Redesigning a nanobody against a septum formation-related domain

The target is a septum formation-related domain-containing protein from an Actinomycetes bacterium, possibly a single domain of it.

Target: MRFRLTAASSVAIALAIGVSGCTTLGTLYEAYGPKPSATPIATPSFAPTGLIVLETGDCLDRAALEDDDRDTDPFVDCAEPHDLEVYVSYDLEGTREYPSVETIVADATAQCASYFTPFVGLDFGISILDFVFYYPTETSWAAGDRGVNCAVFDPYGSVEGTLKGAAY

Starting nanobody: QVQLQESGGGLVQPGGSLRLSCTASESLLNISFMGWYRQISGKERELVARIKIAGGLTDYSDSVKGRFTITRDNTKNTVYLQMNSLKRGDTAVYYCNAFLWADYKFYDIWGQGTQVTVSS

Modelled complex:
Amino acid sequence: MRFRLTAASSVAIALAIGVSGCTTLGTLYEAYGPKPSATPIATPSFAPTGLIVLETGDCLDRAALEDDDRDTDPFVDCAEPHDLEVYVSYDLEGTREYPSVETIVADATAQCASYFTPFVGLDFGISILDFVFYYPTETSWAAGDRGVNCAVFDPYGSVEGTLKGAAY
Amino acid sequence: QVQLQESGGGLVQPGGSLRLSCTASESLLNISFMGWYRQISGKERELVARIKIAGGLTDYSDSVKGRFTITRDNTKNTVYLQMNSLKRGDTAVYYCNAFLWADYKFYDIWGQGTQVTVSS
Repeated sequence: MRFRLTAASSVAIALAIGVSGCTTLGTLYEAYGPKPSATPIATPSFAPTGLIVLETGDCLDRAALEDDDRDTDPFVDCAEPHDLEVYVSYDLEGTREYPSVETIVADATAQCASYFTPFVGLDFGISILDFVFYYPTETSWAAGDRGVNCAVFDPYGSVEGTLKGAAY
Repeated sequence: QVQLQESGGGLVQPGGSLRLSCTASESLLNISFMGWYRQISGKERELVARIKIAGGLTDYSDSVKGRFTITRDNTKNTVYLQMNSLKRGDTAVYYCNAFLWADYKFYDIWGQGTQVTVSS
């Protein structure tokens, strides 16, 4: 009885606070909304421009990564200037049927924001740093890809060293 | 493909005010940053004001701090630049910019520009 009463009360309170999406704070709700049940793991993921496997801790050169011809190696030493740092990797859940891009993006946005704060050491909504994510295409999903990679960047330019604990 | 539509430019006297608007063709929630840049004749384009859509963190150039205010209205997919206490040195073409991640790439999207002229 005590266990069930506690769970019911918590659920009711959570539903009463659901005023999300009606103000400029709707962007914060998108970033800080309910966390999907996902565990961070080191899993390979496919980049859309090739069979590049991203892993937590990878540092990347943006221009090389976005080069359609893939003429240069996008991986750089994190001590050197870099544009992106992969701070978490996780797997999407699902069946053989590809989820919509909208569904994947909503999940990745929530997950990447939730892992951002403990990595950077500052809440996503007040940090100048931002994130992007790499996620499966319909083609790579059919081949078994479920990996999402969240990467942090400084919008003012390249950084040297990890952004772990950067707190800005 | 995100498109930006600017409005609100024009001719104003020193000390006057203008409000620029920039409407995105998609939800602002798909955009990382939006802002305003300006190009003063004979100079390179420079940042005026920028807003991080997630959380609303703003950034201003030193030359406009205290006079200009950037705001957003997510329900209208619109960002505003309120320009007060305008000076002749604020005369420029003002460009709306959106910086976003889509299709595994970064995009800088620019509006067409709107002329602001501060003259007596």

The site centres on target residues F124 to Y135 and F153 to Y156, with E66 alongside. The nanobody's CDR2 hydrogen-bonds to exposed backbone, while aromatic side chains from CDR1 and CDR3 cover a largely hydrophobic surface. Numbering is sequential along each chain, and residues belong to the binder unless assigned to the target.

Structures and outcomes alike are computed: a model's assessment of the interface, rather than an assay, decides each result. Each design is built on and compared with the best so far, called the template.

Design 1. With S32->Y, R50->F, K52->H and K105->H, the binder is predicted to hold the target far less firmly. No reliable pose emerges. In the template, K52 hydrogen-bonds to the backbone of target F124, S127 and L129. The shorter histidine probably cannot do the same, though any of the four substitutions could contribute.

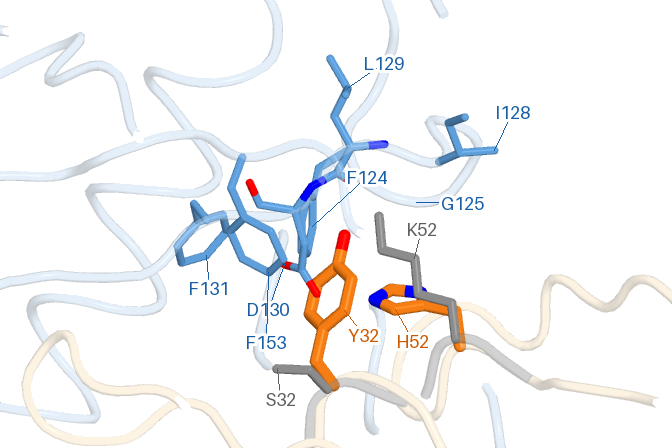
K52->H and S32->Y laid onto the template's pose near target F124, L129 and D130, with old side chains gray, new ones orange and target residues blue. Each close-up shows one of several predicted models, with close polar atoms joined by dashes; only those that persist from model to model count as bonds in the text.

Design 2. The variant with I53->V, L57->T, F99->Y and Y104->L is expected to bind much more weakly than the template. Its placement is uncertain. The changes put hydroxyls where L57 meets target I128 and F99 meets target F153, and remove a ring lying against target Y134 and Y135. Their effects cannot be separated.

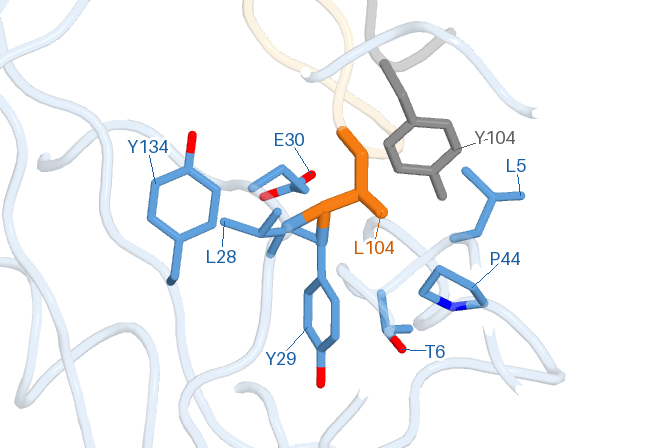
Y104->L, with target residues including Y29, P44 and Y134.

Design 3. Following R50->Y, predicted binding is greatly reduced. R50, in CDR2, rests against target Y156 and hydrogen-bonds to it, whereas the variant has no dependable pose. A rigid, neutral ring may fit poorly where a flexible, charged chain sits.

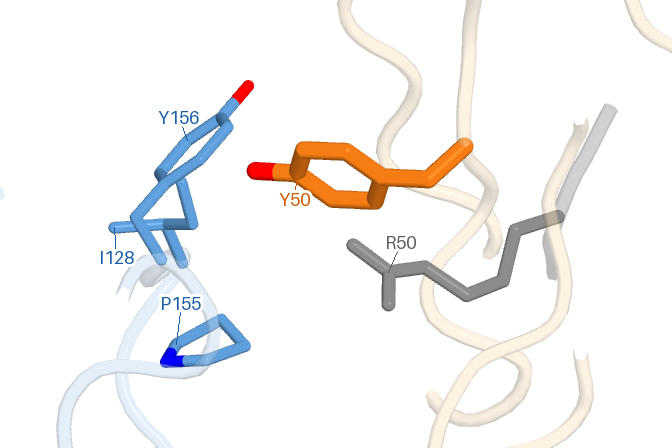
R50->Y, with target I128, P155 and Y156.

Design 4. With K105->R, the modelled binder holds the target about as firmly. In CDR3, lysine simply leans on target E66. In a shifted pose, arginine adds a hydrogen bond to that residue's backbone and a salt bridge to target D68. The extra contacts bring no clear gain, so the starting nanobody remains the template.

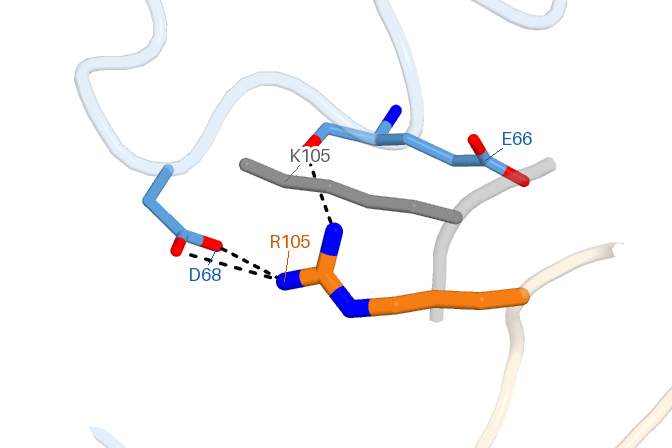
K105->R, with target E66 and D68.

Design 5. The variant with F33->L, R50->F, D59->G and Y104->W is expected to bind more weakly than the template. The hydrogen bonds from R50 and D59 to target Y156 disappear, and L33 only grazes the surface. The nanobody sits differently, with W104 against target T43, L65 and Y134, suggesting that the lost contacts help set its orientation.

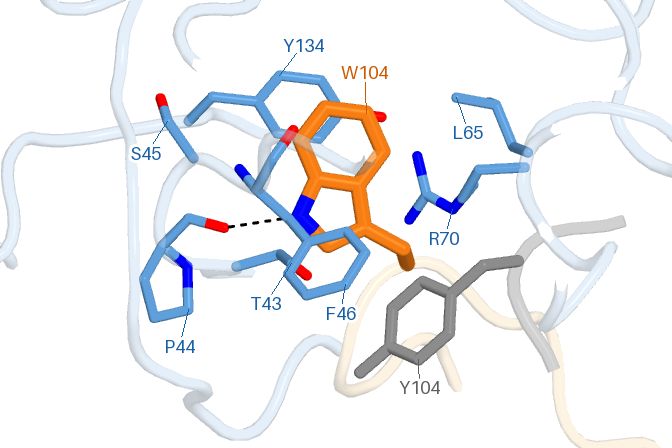
Y104->W, with target T43, P44, L65 and Y134.

Design 6. Following L57->A and Y104->M, predicted binding is enhanced. A57 in CDR2 still meets target I128. M104 in CDR3 stays against target Y134 and Y135, although it loses tyrosine's backbone hydrogen bond and its contact with target P48. The pose shifts, bringing F33 onto target I128 and F153 while D59 and K105 loosen their contacts. Smaller or more flexible side chains may let the surfaces settle together, but neither substitution is tested alone. Both enter the template.

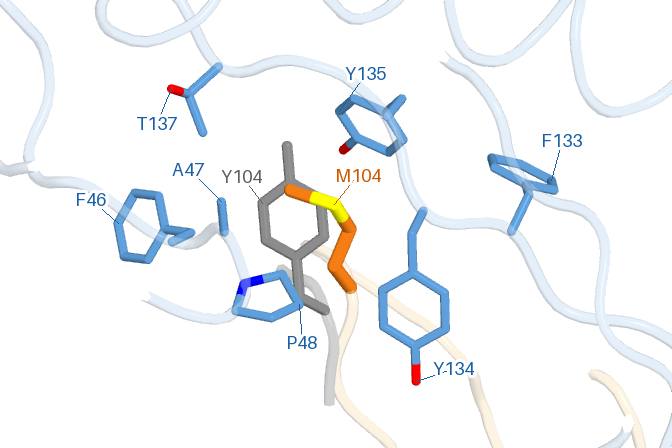
Y104->M, with target P48, Y134 and Y135.

Design 7. With S32->T, F33->Y, K52->G and A54->L, the binder is predicted to hold the target far less firmly. The model cannot place it with confidence. Glycine removes the lysine that bonds to the target backbone, a plausible cause, and leucine could crowd target F124 where A54 fits.

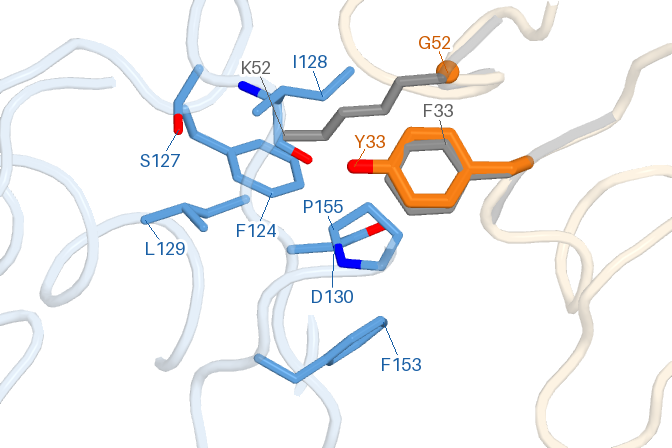
F33->Y and K52->G laid onto the template's pose, with target F124, S127, L129 and D130.

Design 8. The F33->Y variant is expected to bind more strongly than the template. This CDR1 ring keeps its contacts with target I128, D130, F153 and P155, and gains hydrogen bonds to the backbone of target I128 and D130. The added hydroxyl appears to find polar partners at no cost in packing, a benefit hidden among the other changes of design 7. Y33 is carried forward.

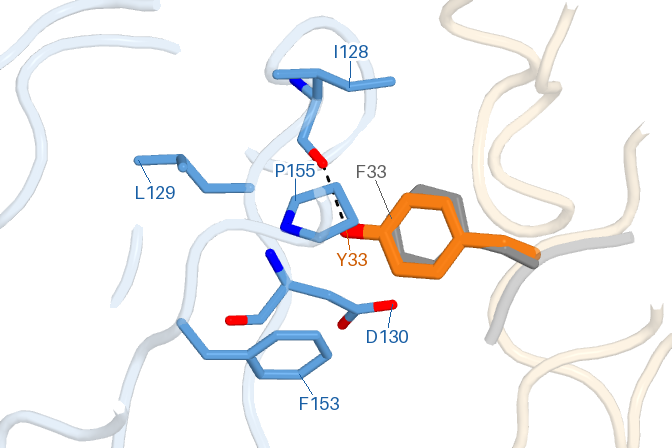
F33->Y, with target I128, D130, F153 and P155.

Design 9. Following K52->R and A57->P, computed binding is sharply reduced. Arginine keeps lysine's backbone hydrogen bonds but no longer lies against target I128 or D130, while proline spreads over target I126 to I128. Y33 trades its backbone bonds for one to the side chain of target D130. A bulkier charged group or a stiffer CDR2 may disturb the neighbouring fit.

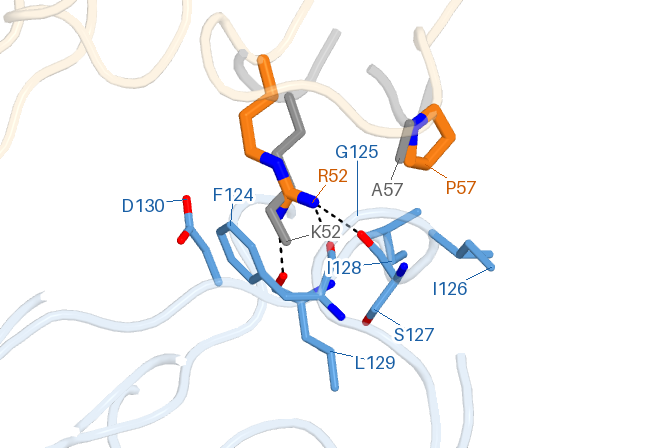
K52->R and A57->P, with target residues F124 to D130.

Design 10. With S32->R, R50->Y, K52->Q and D103->M, the binder is predicted to hold the target much less firmly. There is no trustworthy pose to inspect. S32 and D103 only skim the target in the template, so suspicion falls on R50->Y, already harmful alone, and on the loss of K52's charged amine.

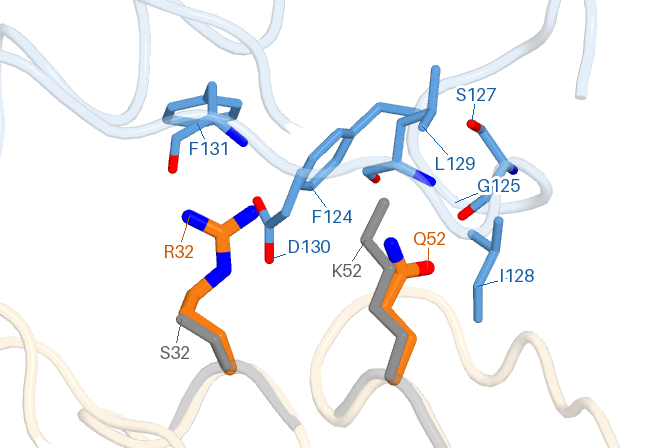
K52->Q and S32->R laid onto the template's pose, with target F124, S127, L129 and D130.

Design 11. The N30->R variant is expected to bind more weakly than the template. Neither side chain at this CDR1 position makes a lasting target contact, so the effect seems indirect. S32, L47 and R50 gain contacts, but Y33 loses its bond to the target D130 backbone and its contact with target F153, and K52 leaves target I128.

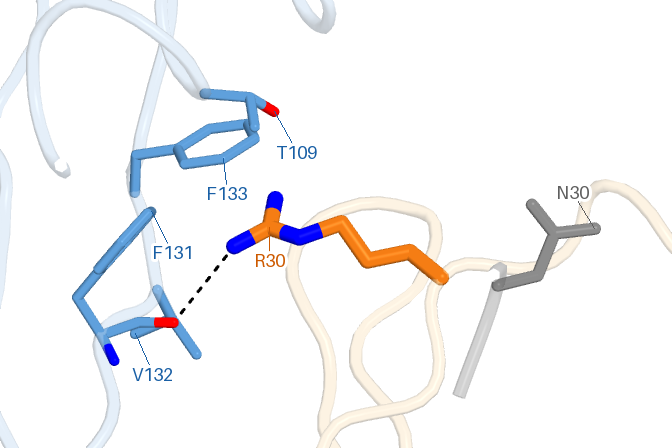
N30->R, with target T109, F131 and F133.

Design 12. Following R50->F and W101->Y, predicted binding is reduced. In a shifted pose, F50 touches target I128 and Y156 as well as P155. In CDR3, however, W101 spans target V132 to Y134 and hydrogen-bonds to the target F133 backbone, whereas Y101 reaches only target V132. Losing the broad indole and its NH donor is a plausible cost, though F50 may share the blame.

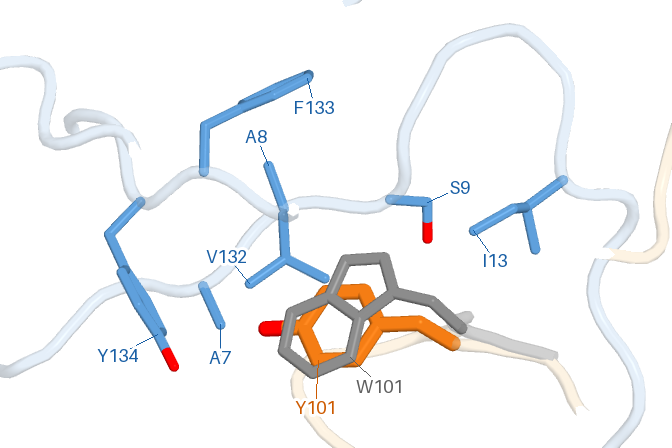
W101->Y, with the old binder laid onto the new pose beside target V132, F133 and Y134.

Design 13. With N30->R, A54->G, G56->T and K105->R, the binder is predicted to hold the target more firmly. R30 now forms a salt bridge with target D130, bonds to the target F131 backbone and lies against target F131 and F133. G54 eases off target F124, while T56 turns a glancing contact with target G125 into hydrogen bonds to its backbone. R105 again engages target E66 and D68. Elsewhere, L28 reaches target E102 and S32 bonds to target D130, while Y33 loses some contacts. Alone, on earlier templates, N30->R hurts and K105->R is neutral, so the CDR2 changes may help the arginines pay off, but no design isolates this. All four join the template.

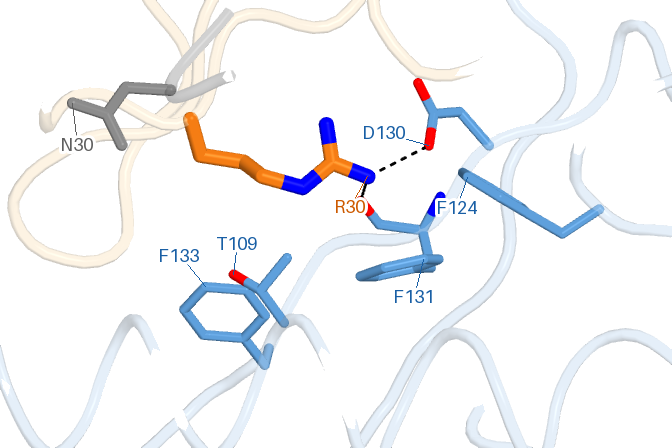
N30->R, with the old binder laid onto the new pose beside target D130, F131 and F133.

Design 14. The variant with R30->K, Y33->E, G54->P and R105->E is expected to bind far more weakly than the template. No convincing pose is found. The glutamates would bring negative charge near target D130, E66 and D68, making repulsion a reasonable explanation, and proline may also distort CDR2.

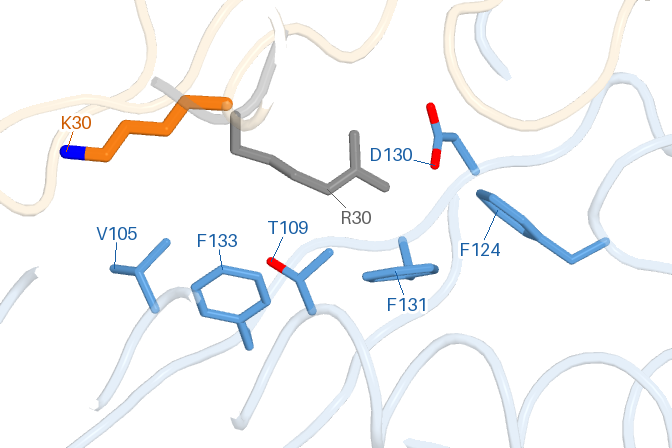
R30->K laid onto the template's pose, with target D130, F131 and F133.

Design 15. Following R30->N, S32->Y, R105->S and F106->K, predicted binding is greatly reduced. The pose is again uncertain. Both salt-bridging arginines are gone, a large ring replaces the serine beside target D130, and a charge replaces the F106 ring that nestles among target R62, L84, V132 and F153. Any of these could be costly.

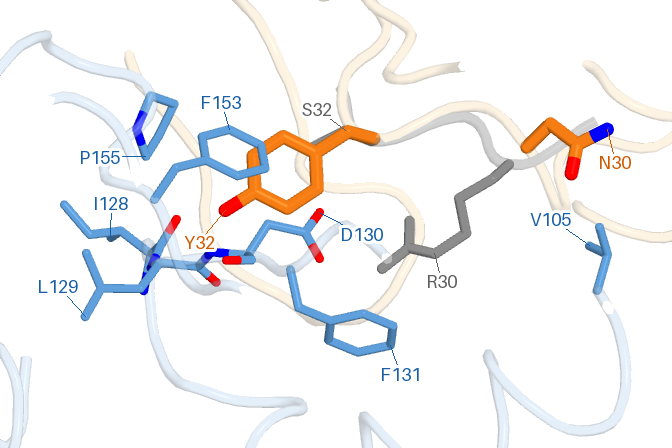
S32->Y and R30->N laid onto the template's pose, with target I128, D130 and F131.

Design 16. With D103->Q, the modelled binder holds the target about as firmly. The pose shifts, but either side chain at this CDR3 position merely brushes target Y135, which may explain why its charge matters little. The template keeps D103.

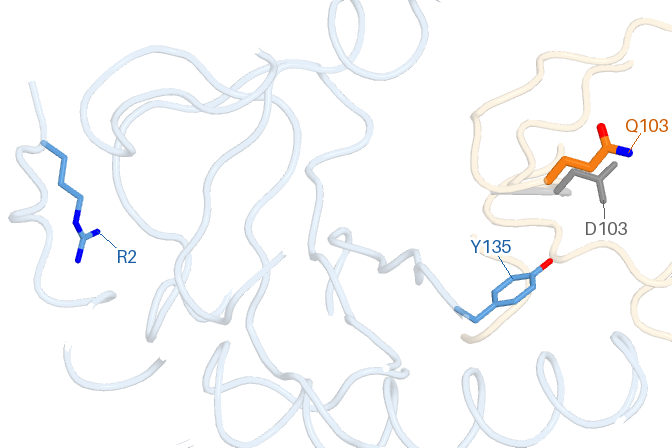
D103->Q, with target R2 and Y135.

The best overall is design 13, predicted to bind far better than the starting nanobody. It carries N30->R, F33->Y, A54->G, G56->T, L57->A, Y104->M and K105->R.

Final nanobody: QVQLQESGGGLVQPGGSLRLSCTASESLLRISYMGWYRQISGKERELVARIKIGGTATDYSDSVKGRFTITRDNTKNTVYLQMNSLKRGDTAVYYCNAFLWADMRFYDIWGQGTQVTVSS

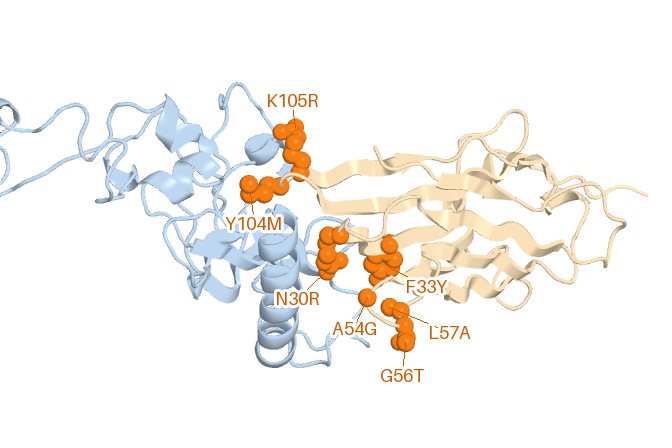
The final complex, with the target pale blue, the binder pale orange and side chains that differ from the start as orange spheres.

The predictions favor a binder that combines hydrogen bonds to the target's backbone with hydrophobic cover for its strands. K52, Y33 and T56 supply the bonds along target F124 to L129, and the tyrosine at 33 is the only gain shown by a single substitution. The aromatic F99, W101 and F106 cover target V132 to Y134 and F153, accompanied by a small A57 and a flexible M104. Arginines at 30 and 105 meet target D130 and D68, although they appear in an improved design only together with G54 and T56.

The predictions disfavor an aromatic residue at 50. On the weaker evidence of combined substitutions, they also argue against replacing K52, enlarging S32, shrinking W101, charging position 106, putting proline in CDR2, or placing acidic side chains at 33 and 105.